# Mutating a nanobody against a Xanthomonas cupin

The starting design is a nanobody that sits against a cupin type-2 domain-containing protein from Xanthomonas, touching it with all three binding loops (CDR1, CDR2 and CDR3). Every structure and outcome here is computed rather than measured, so effects on binding are best read as plausible guesses.

Target sequence: MPDATDTLDASTSVAAIAALDAPPRTQESSYPPLFAAQMGGRQKRALGEVFGLRNFGVNLTTLAPGARSALRHGHSQQDEFVYIVSGAPSLITNAGEQLLQPGMCVGFRAGDGDAHCLINRSQTVVTYLEVGDRSAGDCVTYPDDDLMLVPVADGQRAYRHKDGTPY

Starting nanobody: EVQLVESGGGLVQPGGSLRLSCAASGFTFSDYVMSWVRQAPGKGLEWIGRILGSGLTFYNPSLKSLVTISRDNSKNTLYLQMNSLRAEDTATYYCATVLYDDDLNSPTDYWGQGTTVTVSS

The predicted pose of the binder on its target:
Amino acid sequence: MPDATDTLDASTSVAAIAALDAPPRTQESSYPPLFAAQMGGRQKRALGEVFGLRNFGVNLTTLAPGARSALRHGHSQQDEFVYIVSGAPSLITNAGEQLLQPGMCVGFRAGDGDAHCLINRSQTVVTYLEVGDRSAGDCVTYPDDDLMLVPVADGQRAYRHKDGTPY
Amino acid sequence: EVQLVESGGGLVQPGGSLRLSCAASGFTFSDYVMSWVRQAPGKGLEWIGRILGSGLTFYNPSLKSLVTISRDNSKNTLYLQMNSLRAEDTATYYCATVLYDDDLNSPTDYWGQGTTVTVSS
Repeated sequence: MPDATDTLDASTSVAAIAALDAPPRTQESSYPPLFAAQMGGRQKRALGEVFGLRNFGVNLTTLAPGARSALRHGHSQQDEFVYIVSGAPSLITNAGEQLLQPGMCVGFRAGDGDAHCLINRSQTVVTYLEVGDRSAGDCVTYPDDDLMLVPVADGQRAYRHKDGTPY
Repeated sequence: EVQLVESGGGLVQPGGSLRLSCAASGFTFSDYVMSWVRQAPGKGLEWIGRILGSGLTFYNPSLKSLVTISRDNSKNTLYLQMNSLRAEDTATYYCATVLYDDDLNSPTDYWGQGTTVTVSS
């Protein structure tokens, strides 16, 4: 009996993949250069894009020791959800810092103003799943930085100084 | 600027084959998932399949036996091979991608202009 799995070519379609088989993107941060320089040691795998999802995005993200997920930020229109897969990141919010463990999760409701990020203060790699919705008109604030991400023409967003001038 | 330009459409007889191409520019092609989508006259959009930068493919199950998607990252080009074409395969065929920033929440859809395939005797 022929072994169909051994004779299938590279065009064989699959329904699911191991998440780590999704290649991480090679492009670094989209922040303006001053802030992009702070994002070293982070790798993102855009899992939602593997499957063509349109209404929300899903990343599997790794943080090397010392790396951070993002500048501390909050969304006006878009919900965000995080689930810790492995490692022990520190969650920074308006209320302070909380050490997380695998299996812990957190959500940030759009508009609540609770600016957040993860920092890996540990000696091991952190891996987490991040889900964010794609509601239009979203503005992102960065309380600790002279930076905003604001809606502009054609559904796009642009980085600005807090006084509204372009970078 | 991001540009996607499809080519290779035209008139073909039933049972024939066509290879469509999509030339991409303005972004790091190999980092992004590329898709083919079609729209038959008077119908909605129908997803055909997508291909990762690595070459791994996902297909609409109803079209899986009819099409093959490939890419050449050195030429920034996406391909759609179609065989055994039937009248119901008459459609405008689009290539598409989604570019995204640091977070998942700022994707931008890019579509080509489309190339028309007509299957008729």

Numbering runs sequentially along each chain, with no antibody scheme. In CDR1, Asp31 and Tyr32 meet the target loop from Arg25 to Gln27. In CDR2, Leu52 and Phe58 cover a hydrophobic patch around target Val50. In CDR3, Tyr100 rests on target Ala46 and Glu49, while Asp102 forms salt bridges with target Arg25 and Arg42.

Each trial mutates the reference, meaning the best nanobody so far. Mutations carry forward only when a variant becomes the new reference.

Trial 1. What does T57H+L104Y do? Thr57 only grazes target Ala10 and Thr12, and Leu104 brushes target Asn59 and Glu130. Result: The calculation has no clear preference. His57 meets target Leu8 and Tyr104 lies against target Leu149, Arg157 and Tyr159, while binder Asn105 leaves target Gly132. Extra contact alone need not improve a design.

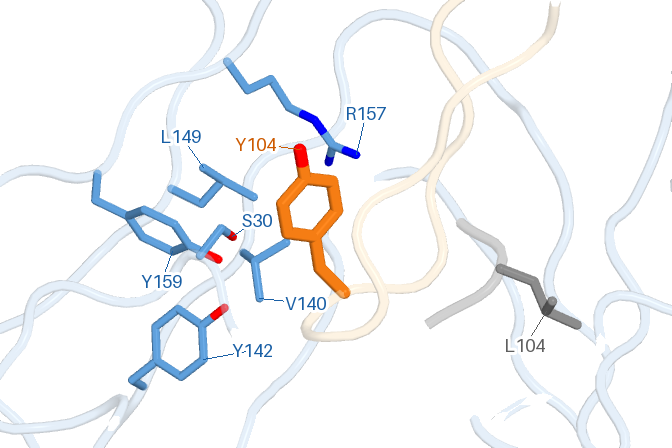
L104Y near target Leu149, Arg157 and Tyr159, with the old binder overlaid on the new pose (old side chain gray, new orange, target residues blue). The close-ups each come from a single predicted structure, whose polar contacts are dashed; the text goes by what most predictions agree on, which may be fewer bonds.

Trial 2. How does R50N+P107E compare? Binder Arg50 hydrogen-bonds to the backbone of target Val50 and Phe51, and Pro107 leans on target Arg134. Result: It comes out about level. Asn50 still bonds to the target backbone, now at Glu49 and Val50. Glu107 pairs with target Arg134 but also approaches target Glu49, so attraction and repulsion may cancel.

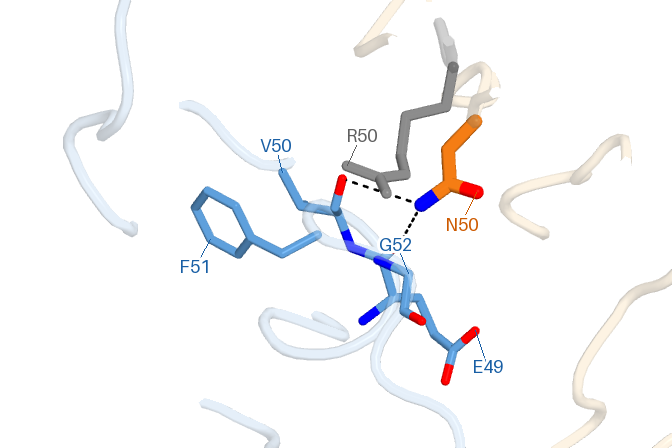
R50N beside target Glu49, Val50, Phe51 and Gly52.

Trial 3. What follows from T57V+Y59R? Both old residues are peripheral, with Thr57 skimming target Ala10 and Thr12 and Tyr59 skimming target Ser13. Result: The pair is neither favored nor disfavored. Arg59 gains a salt bridge with target Asp9, Val57 stays marginal, and binder Phe58 loses target Val14. A charge pair at the rim may be worth little where water competes for it.

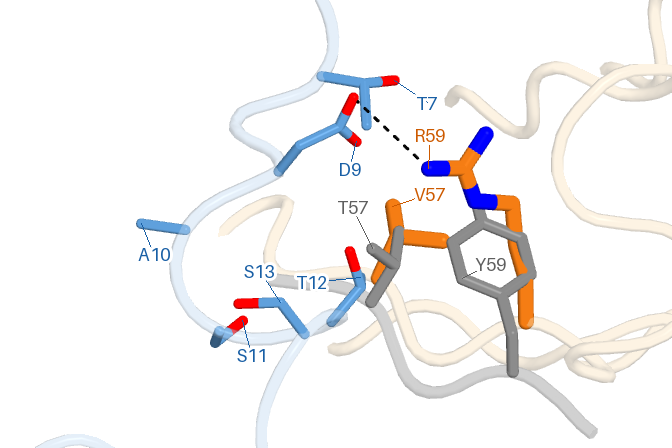
T57V+Y59R along the target stretch from Asp9 to Ser13.

Trial 4. Where does F58D+L104Y land? Phe58 nestles among target Val14, Ile17, Val50 and Phe51, while Leu104 makes only glancing contact. Result: The calculation disfavors it. No reliable pose emerges, so new contacts cannot be read. Since L104Y is tolerated in trial 1, the likelier cause is replacing an aromatic ring with a charge at a hydrophobic patch.

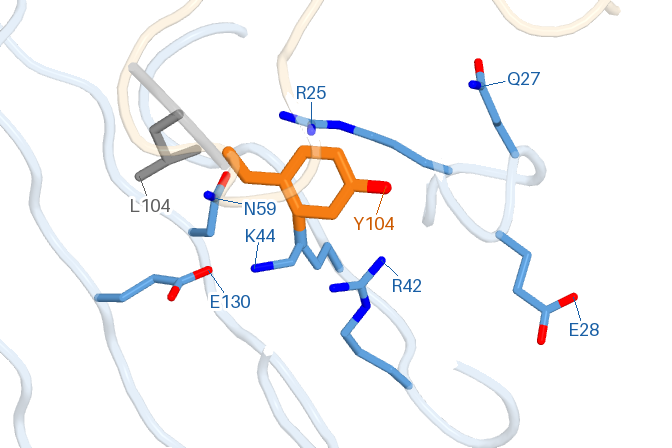
L104Y with target Arg42, Lys44, Asn59 and Glu130.

Trial 5. Does L56Y+Y59R change the picture? Leu56 lightly touches target Val14 and Ile17, as Tyr59 does target Ser13. Result: The ranking is essentially unchanged. Tyr56 reaches target Asp21, and Arg59 only brushes target Ser11 and Thr12, without its earlier salt bridge. Binder Asp102 loses its bridge to target Arg25. These CDR2 edge positions appear permissive.

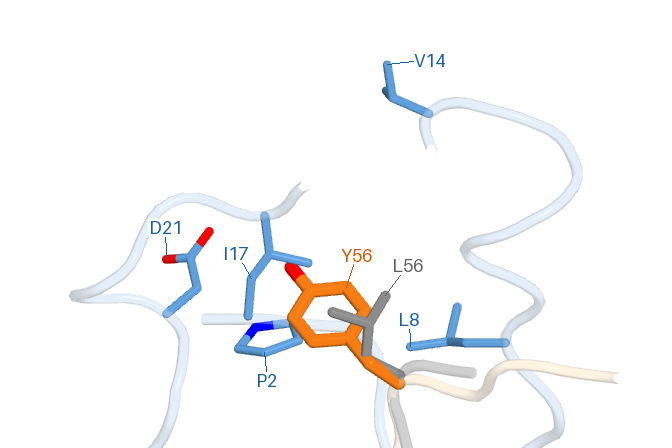
L56Y near target Val14, Ile17 and Asp21.

Trial 6. What about R50I+D109Y? Arg50 bonds to the target backbone and rests on target Phe51, whereas Asp109 has no consistent partner. Result: This variant is disfavored by the calculation, and its placement is uncertain. Unlike arginine or asparagine, isoleucine has no side-chain hydrogen bond to offer, which may matter, although D109Y could also contribute.

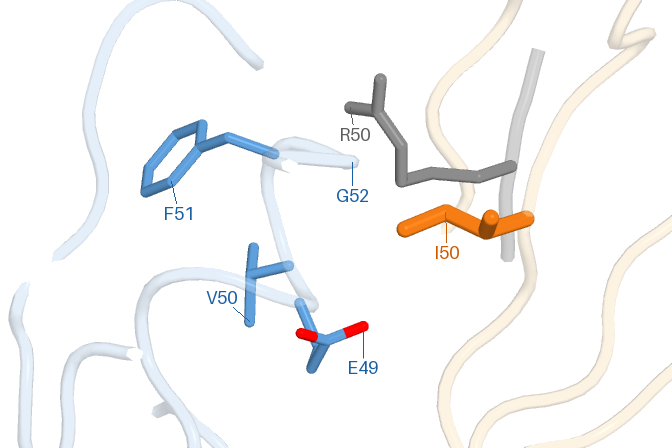
R50I with the target segment from Glu49 to Gly52.

Trial 7. How does Y100I+N105E fare? Tyr100 lies against target Ala46 and Glu49, and Asn105 against target Gly132. Result: It roughly ties with the reference. Ile100 keeps target Glu49 and bonds through its backbone to target Arg25, while Glu105 still touches target Gly132. Both replacements seem to preserve enough of the old packing.

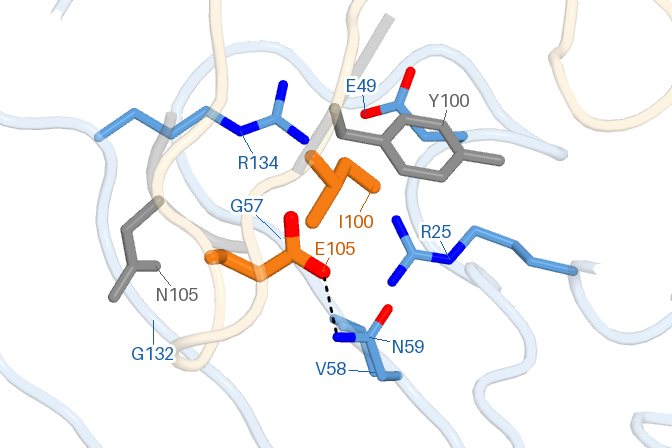
Y100I+N105E among target Arg25, Glu49 and Gly132.

Trial 8. What happens with V98S+N105H? Val98 contacts target Glu49, and Asn105 contacts target Gly132. Result: The calculation favors the pair, which becomes the reference. Ser98 now only grazes target Glu49, and His105 sits loosely by target His75, Gln78 and Arg134. These light contacts do not explain the gain, and neither mutation can be credited alone.

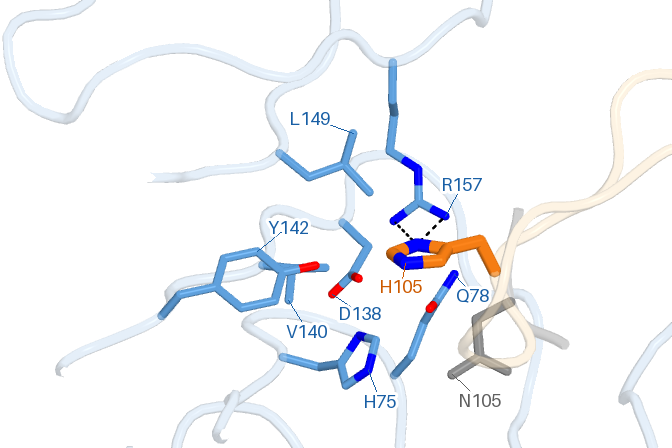
N105H near target His75 and Gln78.

Trial 9. What does H105R do by itself? His105 is just within reach of target His75, Gln78 and Arg134. Result: It is strongly favored and carries forward as the new reference. The pose shifts, and Arg105 forms salt bridges with target Glu80 and Glu130, hydrogen-bonds to target His75 and Gln78, and lies against target Gly132. Arginine's long reach and broad, positive tip probably suit this acidic pocket, where it can engage several partners at once.

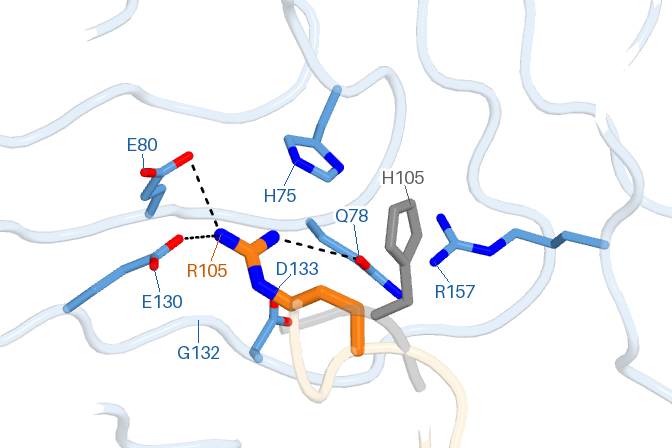
H105R among target His75, Gln78, Glu80, Glu130 and Gly132.

Trial 10. How does D102Q+R105N compare? Asp102 pairs with target Arg42 and hydrogen-bonds to target Ser29, with backbone bonds to target Ser30, Lys44 and Asn59. Arg105 occupies the acidic pocket. Result: The calculation strongly disfavors it. In a shifted pose, Asn105 retains only target Gly132, and Gln102 bonds to the backbone of target Arg25 and Gln27. Losing salt bridges at both sites is the likely cost, though their shares cannot be separated.

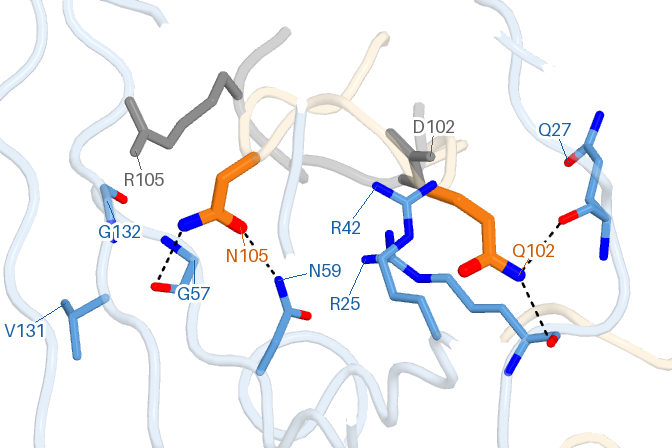
D102Q+R105N with target Arg25, Gln27, Arg42 and Gly132.

Trial 11. What comes of S54F+D103Y? Ser54 skims target Pro23, and Asp103 forms a salt bridge with target Arg157. Result: The pair is disfavored. Phe54 settles on target Pro23, and Tyr103 fits among target Tyr31, His73, His75 and Val140. However, the pose moves, separating binder Phe58 from target Val50 and binder Tyr100 from target Ala46. These losses and the missing salt bridge may outweigh the new packing.

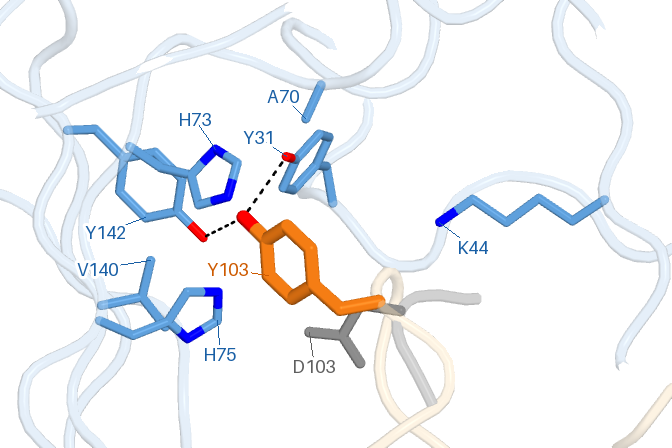
D103Y among target Tyr31, His73, His75, Val140 and Tyr142.

Trial 12. Where does S98R+D102N rank? Ser98 hardly reaches target Glu49, while Asp102 holds its polar network around target Arg42. Result: It is heavily disfavored by the calculation. The pose shifts, and Arg98 pairs with target Glu49 but comes close to the positive target Arg134. Asn102 bonds to the backbone of target Gln27 and Glu28, with no salt bridge. The repulsion, the lost charge or both could be responsible.

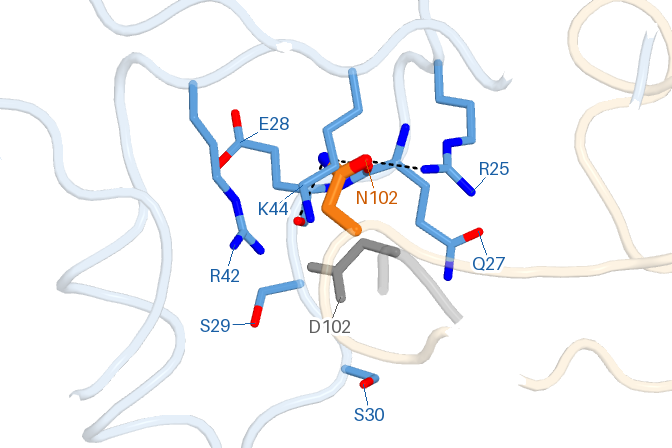
D102N near target Gln27, Glu28, Arg42 and Lys44.

Trial 13. What is the effect of R105G+S106Q? Arg105 bridges to target Glu80 and Glu130, and Ser106 hydrogen-bonds to target Arg157. Result: The variant is disfavored by a wide margin. The nanobody shifts, with the Gly105 backbone and Gln106 both meeting target Arg134. Glycine has no side chain to fill the pocket, a plausible cause, although the change at 106 may add to it.

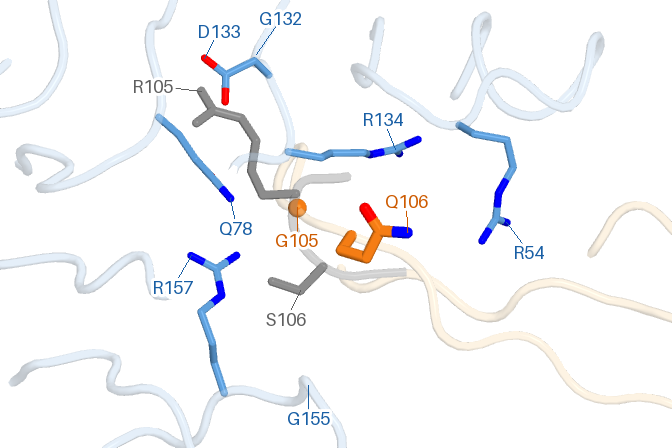
R105G+S106Q with target Gln78, Gly132, Arg134 and Arg157.

Trial 14. Does the extra carbon of D103E matter? In the reference, Asp103 is paired with target Arg157. Result: The calculation disfavors the change. Glu103 hydrogen-bonds to target His75 instead, while binder Asp101 loses target Ser30 and binder Asp102 loses its backbone bond to target Lys44. With charge unchanged, the longer side chain probably fits this loop arrangement less well.

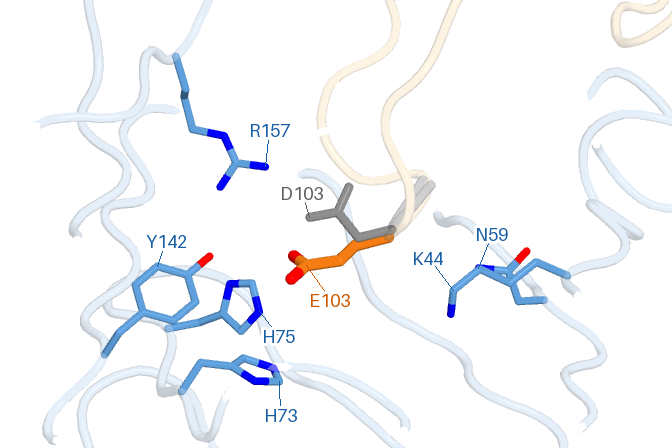
D103E near target Lys44, His75 and Arg157.

Trial 15. How does Y32H+R105K turn out? Tyr32 touches and hydrogen-bonds to target Gln27. Arg105 combines its salt bridges with hydrogen bonds to target His75 and Gln78. Result: This pair is strongly disfavored. In a shifted pose, Lys105 keeps the bridges to target Glu80 and Glu130 but lacks those hydrogen bonds, and His32 merely brushes target Arg25. Positive charge alone may be insufficient at 105, though the lost CDR1 contact clouds that reading.

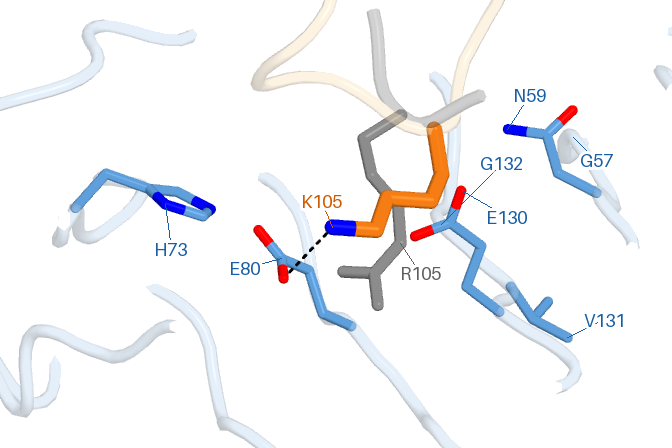
R105K by target Glu80, Glu130 and Gly132, with the old binder overlaid on the new pose.

Trial 16. What does S98V+P107I do? Ser98 grazes target Glu49, and Pro107 rests on target Arg134. Result: The pair is favored by the calculation and becomes the reference. Val98, the starting residue again, makes only light contact. Ile107 spans target Arg54 and Arg134, and binder Asp101 gains a salt bridge with target Arg157. Isoleucine may fit well against the hydrocarbon stems of the arginines, but its effect is not isolated.

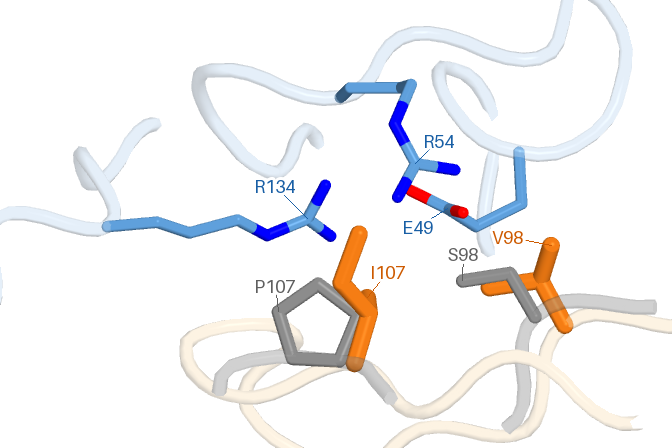
S98V+P107I beside target Glu49, Arg54 and Arg134.

Trial 17. What about D102L+I107D? Asp102 bonds to target Ser29, Ser30 and Arg42, among others, and Ile107 lies across target Arg54 and Arg134. Result: The calculation disfavors it sharply. Asp107 forms salt bridges with both of those arginines, while Leu102 rests on target Arg25 and Lys44 without polar bonds. The new charge pairs apparently cannot replace the network at 102, the packing at 107, or both.

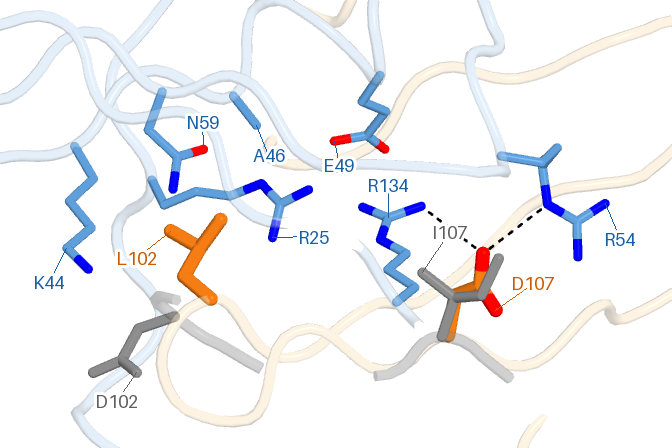
D102L+I107D with target Arg25, Lys44, Arg54 and Arg134.

Trial 18. How does D103E behave in the current reference? Here Asp103 only skims target Lys44 and Asn59. Result: The calculation rates the two about equally. Glu103 pairs with target Arg42 and Lys44 but approaches the negative target Glu130, and binder Asp101 loses target Arg157, so gains and losses may balance. Unlike in trial 14, Asp103 has no salt bridge to give up, which may explain the different outcome.

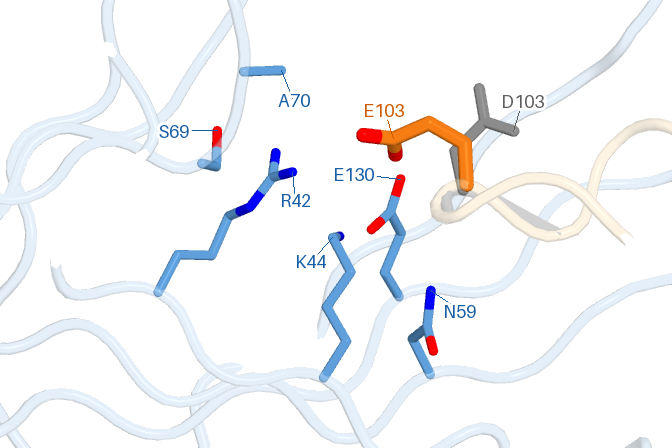
D103E among target Arg42, Lys44, Asn59 and Glu130.

The best design overall is the reference from trial 16. The calculation strongly favors it over the start, and its interface is predicted with confidence. Because position 98 returns to valine, its net change is just N105R+P107I.

Final nanobody: EVQLVESGGGLVQPGGSLRLSCAASGFTFSDYVMSWVRQAPGKGLEWIGRILGSGLTFYNPSLKSLVTISRDNSKNTLYLQMNSLRAEDTATYYCATVLYDDDLRSITDYWGQGTTVTVSS

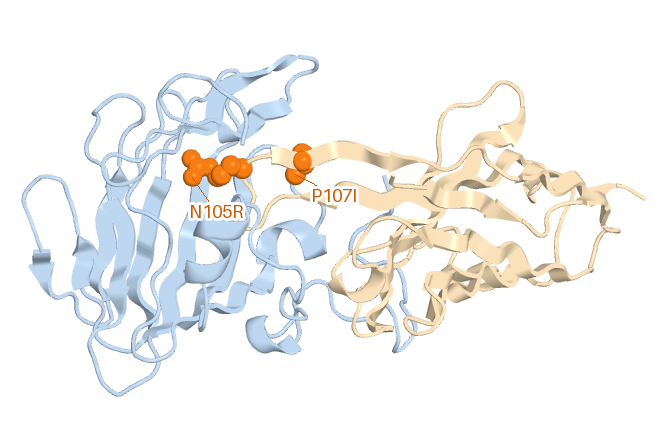
The final complex, with the target pale blue, the nanobody pale orange and the side chains of N105R+P107I as orange spheres.

So what does this target want from a binder? The predictions favor a CDR3 that matches its charged patches. The clearest case is arginine at 105, reaching target Glu80 and hydrogen-bonding to target His75 and Gln78. They also favor keeping aspartate at 102, facing target Arg42 and Ser29. Every variant replacing it is strongly disfavored, although each carries a second mutation.

Around these residues, the favored design places hydrophobic Ile107 against target Arg54 and Arg134, Leu104 on target Ala46 and Val58, and Leu52 and Phe58 over target Val50. Binder Asp31 and Tyr32 hydrogen-bond to the target loop around Gln27, while binder Asp101 and Asp109 pair with target Arg157 and Arg54, respectively.

The predictions argue against replacing Arg105 or removing the charge at 102, and more tentatively against an acid at 58, a nonpolar residue at 50 or a bulky ring at 103. Extra contacts at binder positions 56, 57 and 59 bring no clear gain in predicted binding.